Mutating a minibinder against a peptidase C39 domain

The target, all or part of a peptidase C39 domain-containing protein from a Chthoniobacterales bacterium: MKDGARPTSALLAPVDALGDEVAALSPSVQRKEAREVAACAVSTSRKLALDYRVSGPALFQNFLVNVGMRERGLCYQWTEDLLAELQKLKLSSVELDWGVARAGTLREHNCVVVKAKKASFEEGLVLDPWRRGGRLFWTQVEDDHYPWRKDESRYARARLARATSARLGSERAMQTANSANGKSRALAGATSR

The starting binder, 63 residues long: GKLTRAELMEKLAREYLELEEEAEESDPDELDEKFLEKMKKLMRMYFDHKGENGSVDDFPIVN

Backbone model:
């Protein structure tokens, strides 16, 4: 049986592997949701590498951002952007958290954590797109060498920033449409010459 | 000798990769003063090449 709409098996391997691990978090995790999280996380991580114009290892990307040669790609920015995409999913059997390690230090790290609903943070999976420059890294929270802790304030700030951006984007689109109507009248007169 | 901008960026990318590999081999419980000093050195190398005497100590190294 051949599914011509699906990518090759090499392109599906990380989605299948992560989906299985998300589904294994608890019997209560719906396999459909586990697959959706995995597909979204893997594809978003790859897309962010392109958007951020990643051209080297993770610390080099941080350097490029810090000196102004890139606009985004610090670890927390990857976490913000990945979380924003995952939150578009309608998830009922899994939850998302923000993980932070060594908060407030020069070695601070950030990640998304996915866990079964009602499970503890420590029972979740780390989703880290930064560490391998868009090749999503995942592991159990307790298996990672970073001392991850749940951070509700960073989660709340990311939700607020996303809601604000959507509202401003809608307002700018409306303002642009109004300006285009006025400019269209003026430009139509100019272009007839 | 003097590096072009492109050669400098390739060198910096390699140096940051080596720093990542060294950090992965380090005991996570040890304060890594050598790690921090290496990051500052690479930042100074960049600013020195540009002819700017930027304050590396004031420059945030944000993750």
């Amino acid at each position: 049986m051949k599914d011509g709409a699906r990518p090759t098996s090499a392109l599906l391997a990380p989605v299948d592997a992560l989906g299985d691990e998300v589904a294994a978090l608890s019997p209560s995790v719906q396999r459909k949701e586990a697959r959706e999280v995995a597909a979204c996380a893997v594809s978003t991580s790859r897309k962010l590498a392109l958007d951020y114009r990643v051209s080297g290892p993770a610390l080099f990307q941080n350097f490029l951002v810090n000196v102004g040669m890139r606009e985004r790609g610090l670890c927390y920015q990857w976490t913000e952007d990945l979380l924003a995409e995952l939150q578009k999913l309608k998830l009922s059997s899994v939850e998302l958290d923000w993980g932070v390690a060594r908060a407030g230090t020069l070695r601070e790290h950030n990640c998304v954590v996915v866990k079964a609903k009602k499970a503890s943070f420590e029972e979740g999976l780390v989703l880290d797109p930064w560490r391998r420059g868009g090749r999503l890294f995942w592991t159990q929270v307790e298996d990672d060498h970073y001392p991850w802790r749940k951070d509700e304030s960073r989660y709340a700030r990311a939700r607020l920033a996303r809601a604000t951006s959507a509202r401003l984007g809608s307002e700018r689109a409306m303002q642009t449409a109004n300006s285009a109507n006025g400019k269209s009248r003026a430009l139509a007169g100019a272009t007839s010459r | 000798g003097k590096l072009t901008r492109a050669e400098l960026m390739e060198k910096l990318a390699r140096e940051y990769l080596e720093l990542e590999e060294e950090a992965e081999e380090s005991d996570p419980d040890e304060l890594d003063e050598k790690f921090l000093e290496k990051m500052k050195k690479l930042m100074r190398m960049y600013f020195d090449h540009k002819g700017e005497n930027g304050s590396v100590d004031d420059f945030p190294i944000v993750n």

The binder's two helices cover a hydrophobic target patch formed by Leu59, Phe60, Phe63, Val67 and Met69, while its tail reaches toward the target's Leu74 and Tyr76. All structures and outcomes here are computed predictions, not assay results. Each trial mutates the incumbent, the best binder so far, and is compared with it.

What does P60V/N63D do to the tail? Pro60 grazes target Asn66, and Asn63 hydrogen-bonds to the backbone of target Glu108. Predicted affinity falls sharply, and no reliable complex emerges. A negative charge near Glu108 or a loosened tail could be responsible.

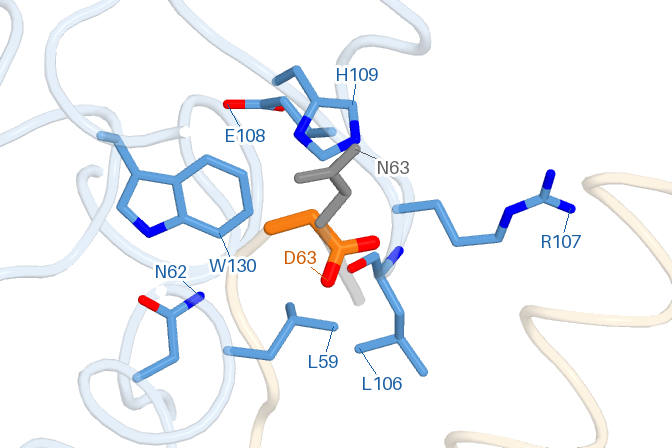
N63D near target Leu106, Arg107 and Glu108, with the old side chain gray, the new one orange and target residues blue. The close-ups each come from a single predicted structure, whose polar contacts are dashed; a bond that most other predictions lack is treated as absent in the text.

How does Y16T/E20Q fare in the first helix? Tyr16 lies against target Leu59, Phe60 and Phe63, while Glu20 touches target Pro57 and hydrogen-bonds to the backbone of Ala58 and Leu59. The pair ranks better and becomes the incumbent. Thr16 keeps the same partners, Gln20 retains the Leu59 bond and reaches target Trp130, and the binder's Asp27 and Pro28 engage target Arg107 and Arg102. Less bulk and charge may let the helix settle closer.

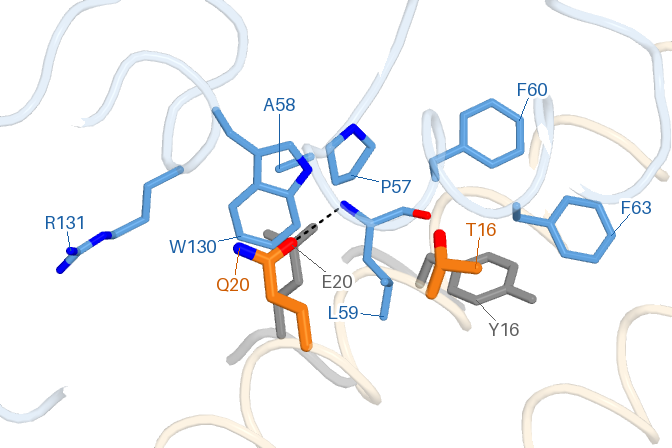
Y16T and E20Q beside target Leu59, Phe60, Phe63 and Trp130.

What follows from L19A/D27W? Leu19 rests on target Leu59, and Asp27 makes a backbone hydrogen bond with target Arg107. The pair is predicted to impair binding severely, leaving the binder's placement uncertain. Alanine may uncover Leu59, or tryptophan may crowd the loop.

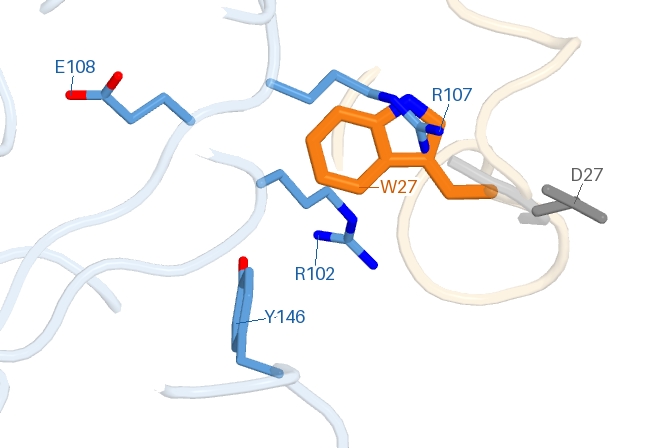
D27W overlaid on the earlier pose, near target Arg102 and Arg107.

What about A13V/L42Y? Ala13 touches target Phe60, and Leu42 touches target Phe63. The variant ranks worse. Both replacements keep those partners and Val13 adds target Pro57, but the binder's Met9, Thr16 and Gln20 each give up a contact. The extra bulk may prop the helices away.

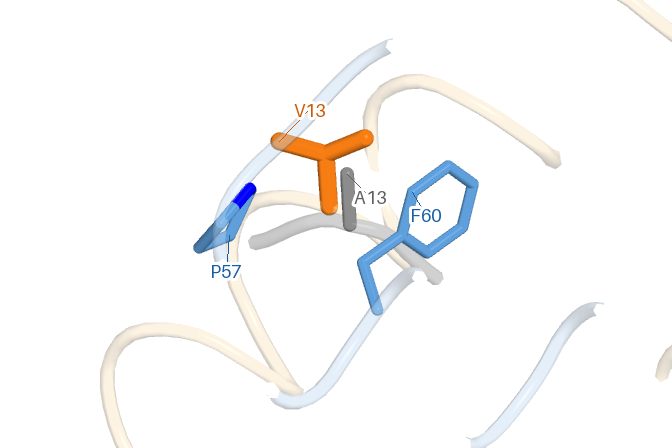
A13V beside target Pro57 and Phe60.

Does L36M/V62I matter? Leu36 meets target Leu106, while Val62 touches target Leu74 and makes a backbone hydrogen bond with Asn66. Predicted affinity is essentially unchanged, and the incumbent stays. These similar hydrophobic side chains preserve the same interactions, although the binder's Asp27 and Pro28 lose contacts.

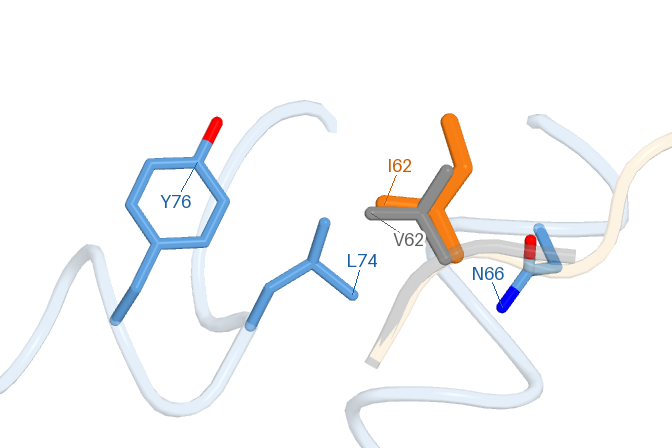
V62I near target Asn66, Leu74 and Tyr76.

How is R5Q/Y46R received? Arg5 only brushes target Met69, whereas Tyr46, in the second helix, covers target Phe63, Val67 and Met69. The variant ranks far worse and has no dependable docked model. Replacing an aromatic ring with a charge on this greasy surface is the likelier cause.

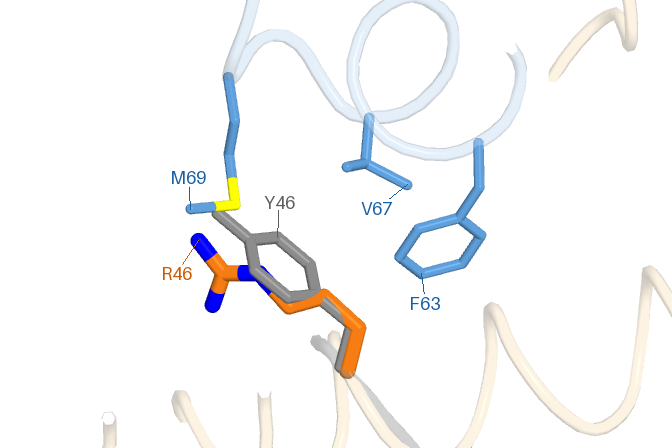
Y46R against target Phe63, Val67 and Met69.

What happens with L12A/Y46L? Leu12 spans target Phe60 and Phe63, adjoining the patch under Tyr46. Predicted affinity drops steeply. Ala12 reaches only Phe60 and Leu46 only Val67, so both let go of Phe63. Hydrophobic character apparently needs enough size behind it.

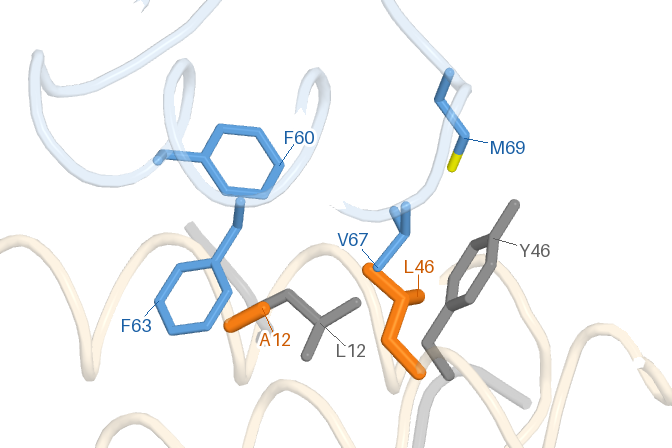
L12A and Y46L facing target Phe60, Phe63, Val67 and Met69.

Where does Q20N/P28V lead? Gln20 bonds to the target's Leu59 backbone and touches Trp130, while Pro28 contacts target Arg102 and bonds through the backbone with Arg107. The mutations are predicted to impair binding. Asn20 merely touches Leu59, probably too short for the hydrogen bond, and Val28 has only a glancing contact with Arg107.

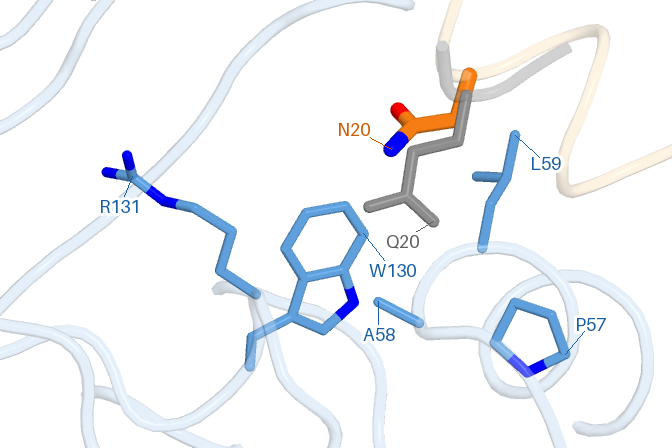
Q20N near target Ala58, Leu59 and Trp130.

And Q20I/Y46A? This replaces the amide bonded to target Leu59 and the ring over target Phe63, Val67 and Met69. It ranks worse, and the binder shifts position. Ile20 lies against target Pro57, Leu59 and Phe60 without a hydrogen bond, Ala46 keeps only Val67, and the binder's Leu12 leaves both phenylalanines. The new contacts seem not to repay the losses.

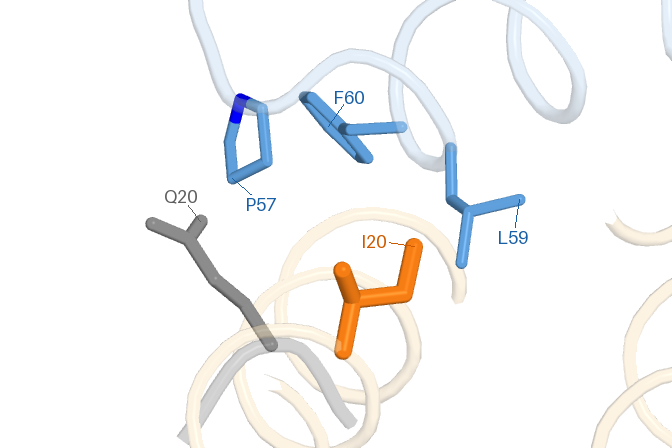
Q20I by target Pro57, Leu59 and Phe60, with the old binder overlaid on the new pose.

What is the effect of A13S/D32M? Ala13 sits on target Phe60, and Asp32, in the second helix, touches target Leu106 and hydrogen-bonds to its backbone. Predicted affinity falls a long way. Ser13 still meets Phe60, while Met32 touches target Thr105, Leu106 and Arg107 but cannot supply the side-chain bond. That missing polar anchor may explain the decline.

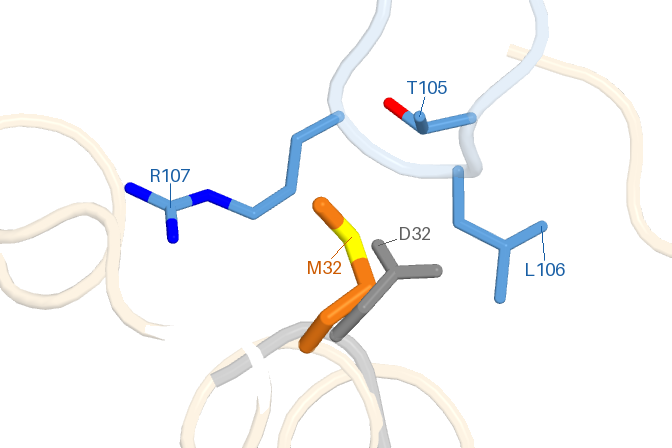
D32M beside target Thr105, Leu106 and Arg107.

How does T16W/A23D/I61S/V62Q turn out? Thr16 sits in the central patch, and Ala23 has a backbone bond with target Arg107. Ile61 skims target Asn66 and Leu106, and Val62 engages Asn66 and Leu74. The set ranks far worse, with no trustworthy placement. Tryptophan may overfill position 16, though any of the mutations could contribute.

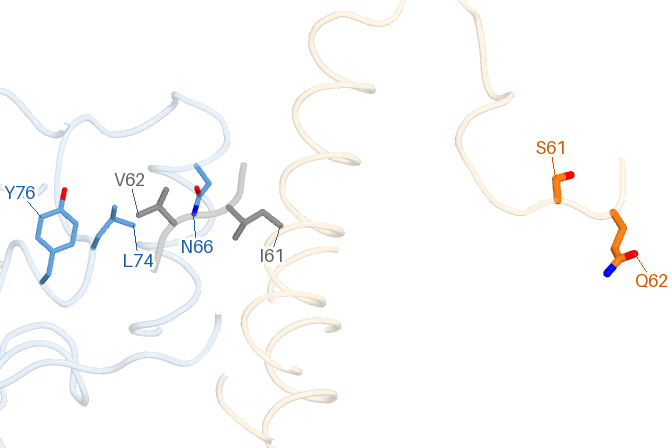
I61S and V62Q overlaid on the earlier pose, near target Asn66, Leu74 and Tyr76.

What comes of L12V/L19F/D32S/I61K? The leucines cover target Phe60, Phe63 and Leu59, Asp32 bonds to target Leu106, and Ile61 lightly meets Asn66 and Leu106. The combination is predicted to impair binding greatly, and its docking is unresolved. Several anchors change at once, so the cause cannot be isolated.

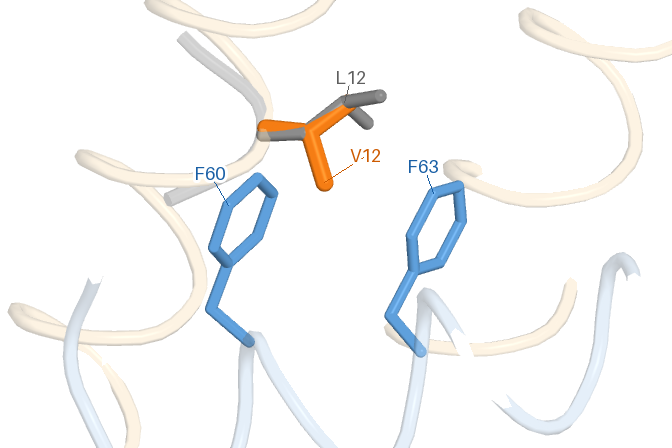
L12V facing target Phe60 and Phe63.

What does D32E/L42Y bring? Asp32 holds the target's Leu106 backbone, and Leu42 leans on target Phe63. The pair ranks much worse. Glu32 keeps the bond but not the close fit against Leu106, and Tyr42 still meets Phe63. The binder's Thr16 and Gln20 lose the same contacts as with the earlier L42Y, suggesting that tyrosine may displace the first helix.

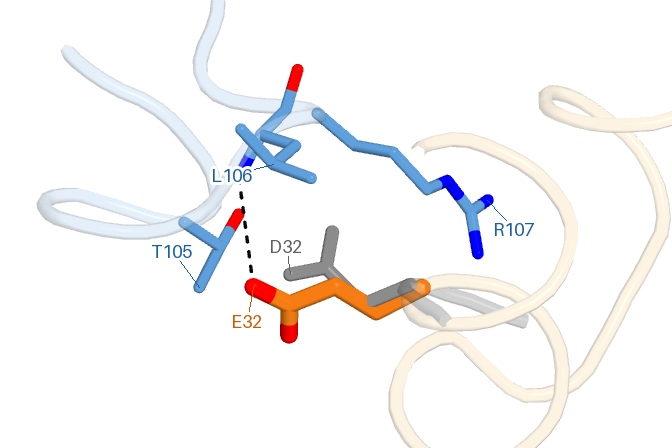
D32E near target Thr105, Leu106 and Arg107.

How about L17M/D32Y? Leu17 touches target Pro57, and Asp32 again starts out bonded to target Leu106. Predicted affinity falls heavily, with no convincing bound arrangement. Every variant replacing Asp32 has ranked far worse, hinting that a short acid fits best, though it is never mutated alone.

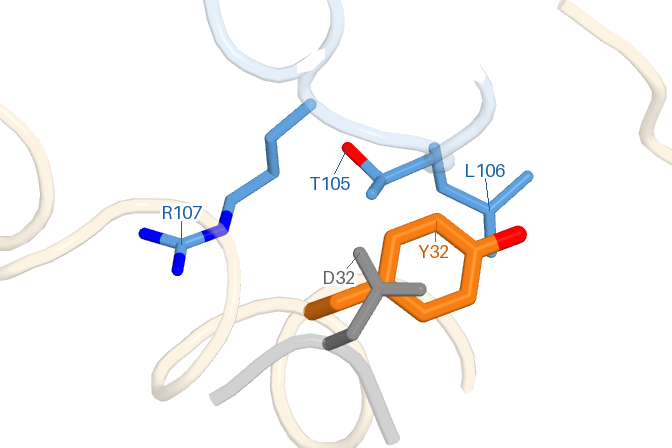
D32Y overlaid on the earlier pose, by target Thr105, Leu106 and Arg107.

What does V62R/N63V do at the binder's tip? Val62 engages target Asn66 and Leu74, while Asn63 hydrogen-bonds to target Asn62 and the backbone of Leu106 and Glu108. Predicted affinity rises, and both mutations are carried forward. Arg62 keeps valine's contacts and adds a hydrogen bond to target Tyr76, while Val63 trades polar bonds for contact with Leu106. Arginine's reach and valine's nonpolar surface may both help.

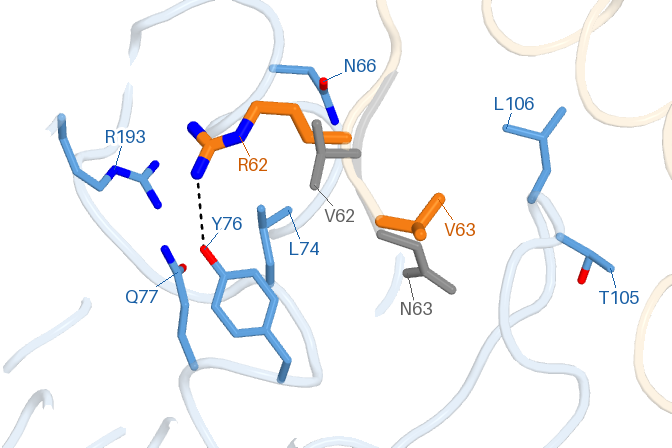
V62R and N63V among target Asn66, Leu74, Tyr76 and Leu106.

What results from L12Y/L17M/L19P/S26R? The leucines contact target Phe60 and Phe63, Pro57, and Leu59 respectively, and Ser26 grazes target Arg107. The variant ranks far worse and cannot be placed with confidence. Proline probably disrupts the first helix, although the other mutations may share the blame.

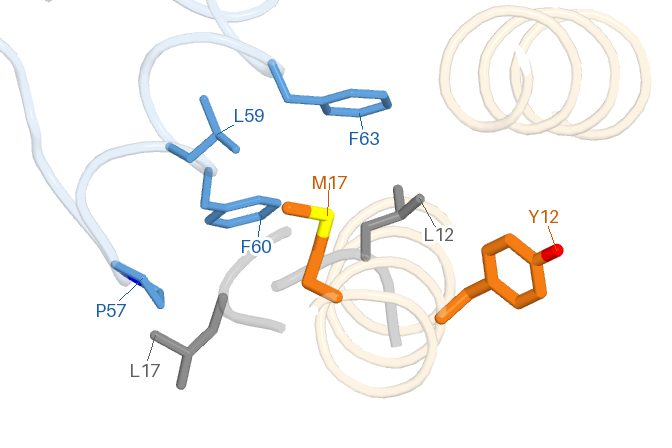
L12Y and L17M overlaid on the earlier pose, near target Pro57, Leu59, Phe60 and Phe63.

How does Q20M/D27S compare? Gln20 still bonds to target Leu59 and touches Trp130, while Asp27 now has only faint contact with target Arg107. The pair is predicted to impair binding. Ser27 gains a backbone bond with Arg107 as the binder's Pro28 loses one. Met20 touches target Ala58, Leu59 and Trp130 but, like asparagine and isoleucine here, makes no hydrogen bond, a plausible common cost.

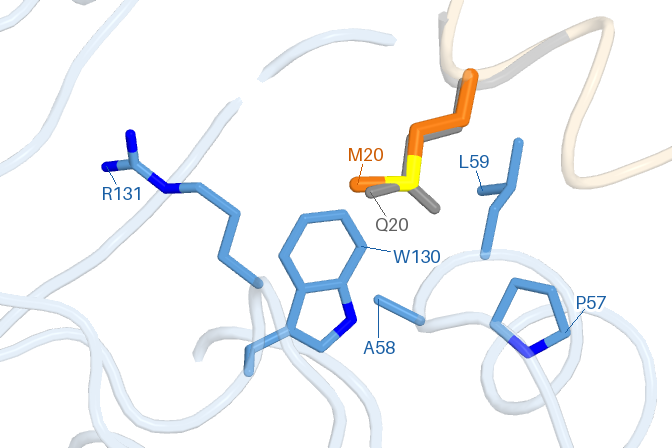
Q20M beside target Ala58, Leu59 and Trp130.

What happens with A13S/E25Y/P28D/L31M? Ala13 touches target Phe60, Glu25 has no steady partner, Pro28 engages target Arg102 and Arg107, and Leu31 rests on Arg107. The set is predicted to improve binding and becomes the incumbent. Ser13 and Met31 keep their partners, Asp28 only brushes Arg107, and Tyr25 meets target His145. The binder's Glu24 also engages target Arg102 and Tyr146, and Thr16 bonds to the Phe60 backbone. A wider interface may explain the gain. Serine's presence here also points toward D32M as the problem in A13S/D32M.

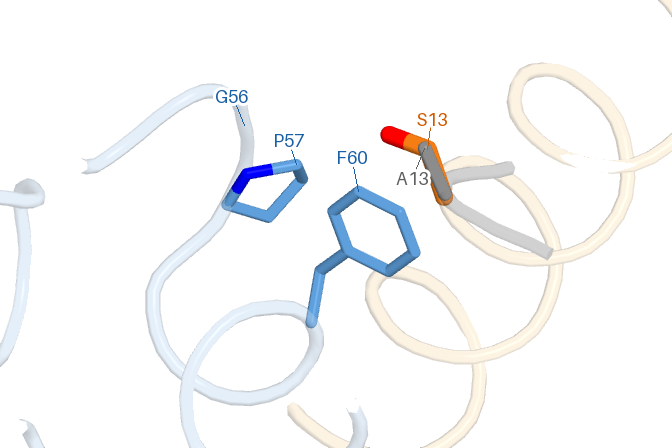
A13S near target Gly56, Pro57 and Phe60.

The best design overall carries A13S/Y16T/E20Q/E25Y/P28D/L31M/V62R/N63V and ranks far better than the start, with a confidently predicted interface: GKLTRAELMEKLSRETLELQEEAEYSDDDEMDEKFLEKMKKLMRMYFDHKGENGSVDDFPIRV

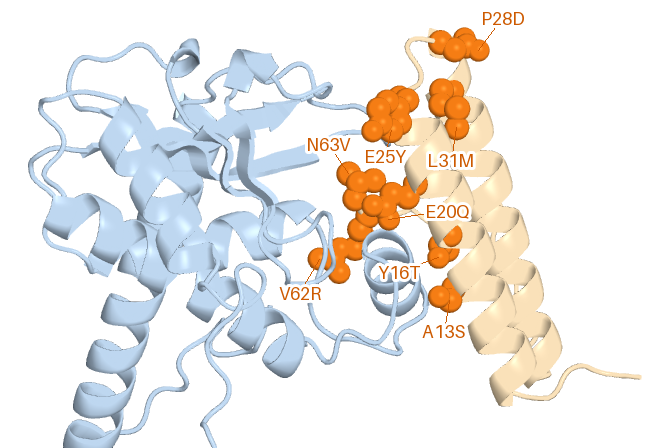
The final complex, with the target pale blue, the binder pale orange and side chains differing from the start as orange spheres.

So what does this target want? The predictions favor hydrophobic cover for its Leu59, Phe60, Phe63, Val67 and Met69, supplied by the binder's Leu12, Leu19, Leu42 and aromatic Tyr46, with Met9, Phe35, Met39 and Met43 alongside. They favor small side chains at binder positions 13 and 16, and glutamine at 20, long and polar enough to bond to the target's Leu59 backbone.

Around the rim, they favor binder Asp32, which ends in a salt bridge with target Arg107, and Tyr25 against target His145. In the tail, Arg62 and Val63 suit the target's Leu74 and Leu106. Because mutations always come in groups, each preference is an inference. The predictions argue against shrinking Leu12 or Tyr46, placing a charge at 46, enlarging Leu42 to tyrosine, putting proline in the first helix, and replacing Gln20 or Asp32.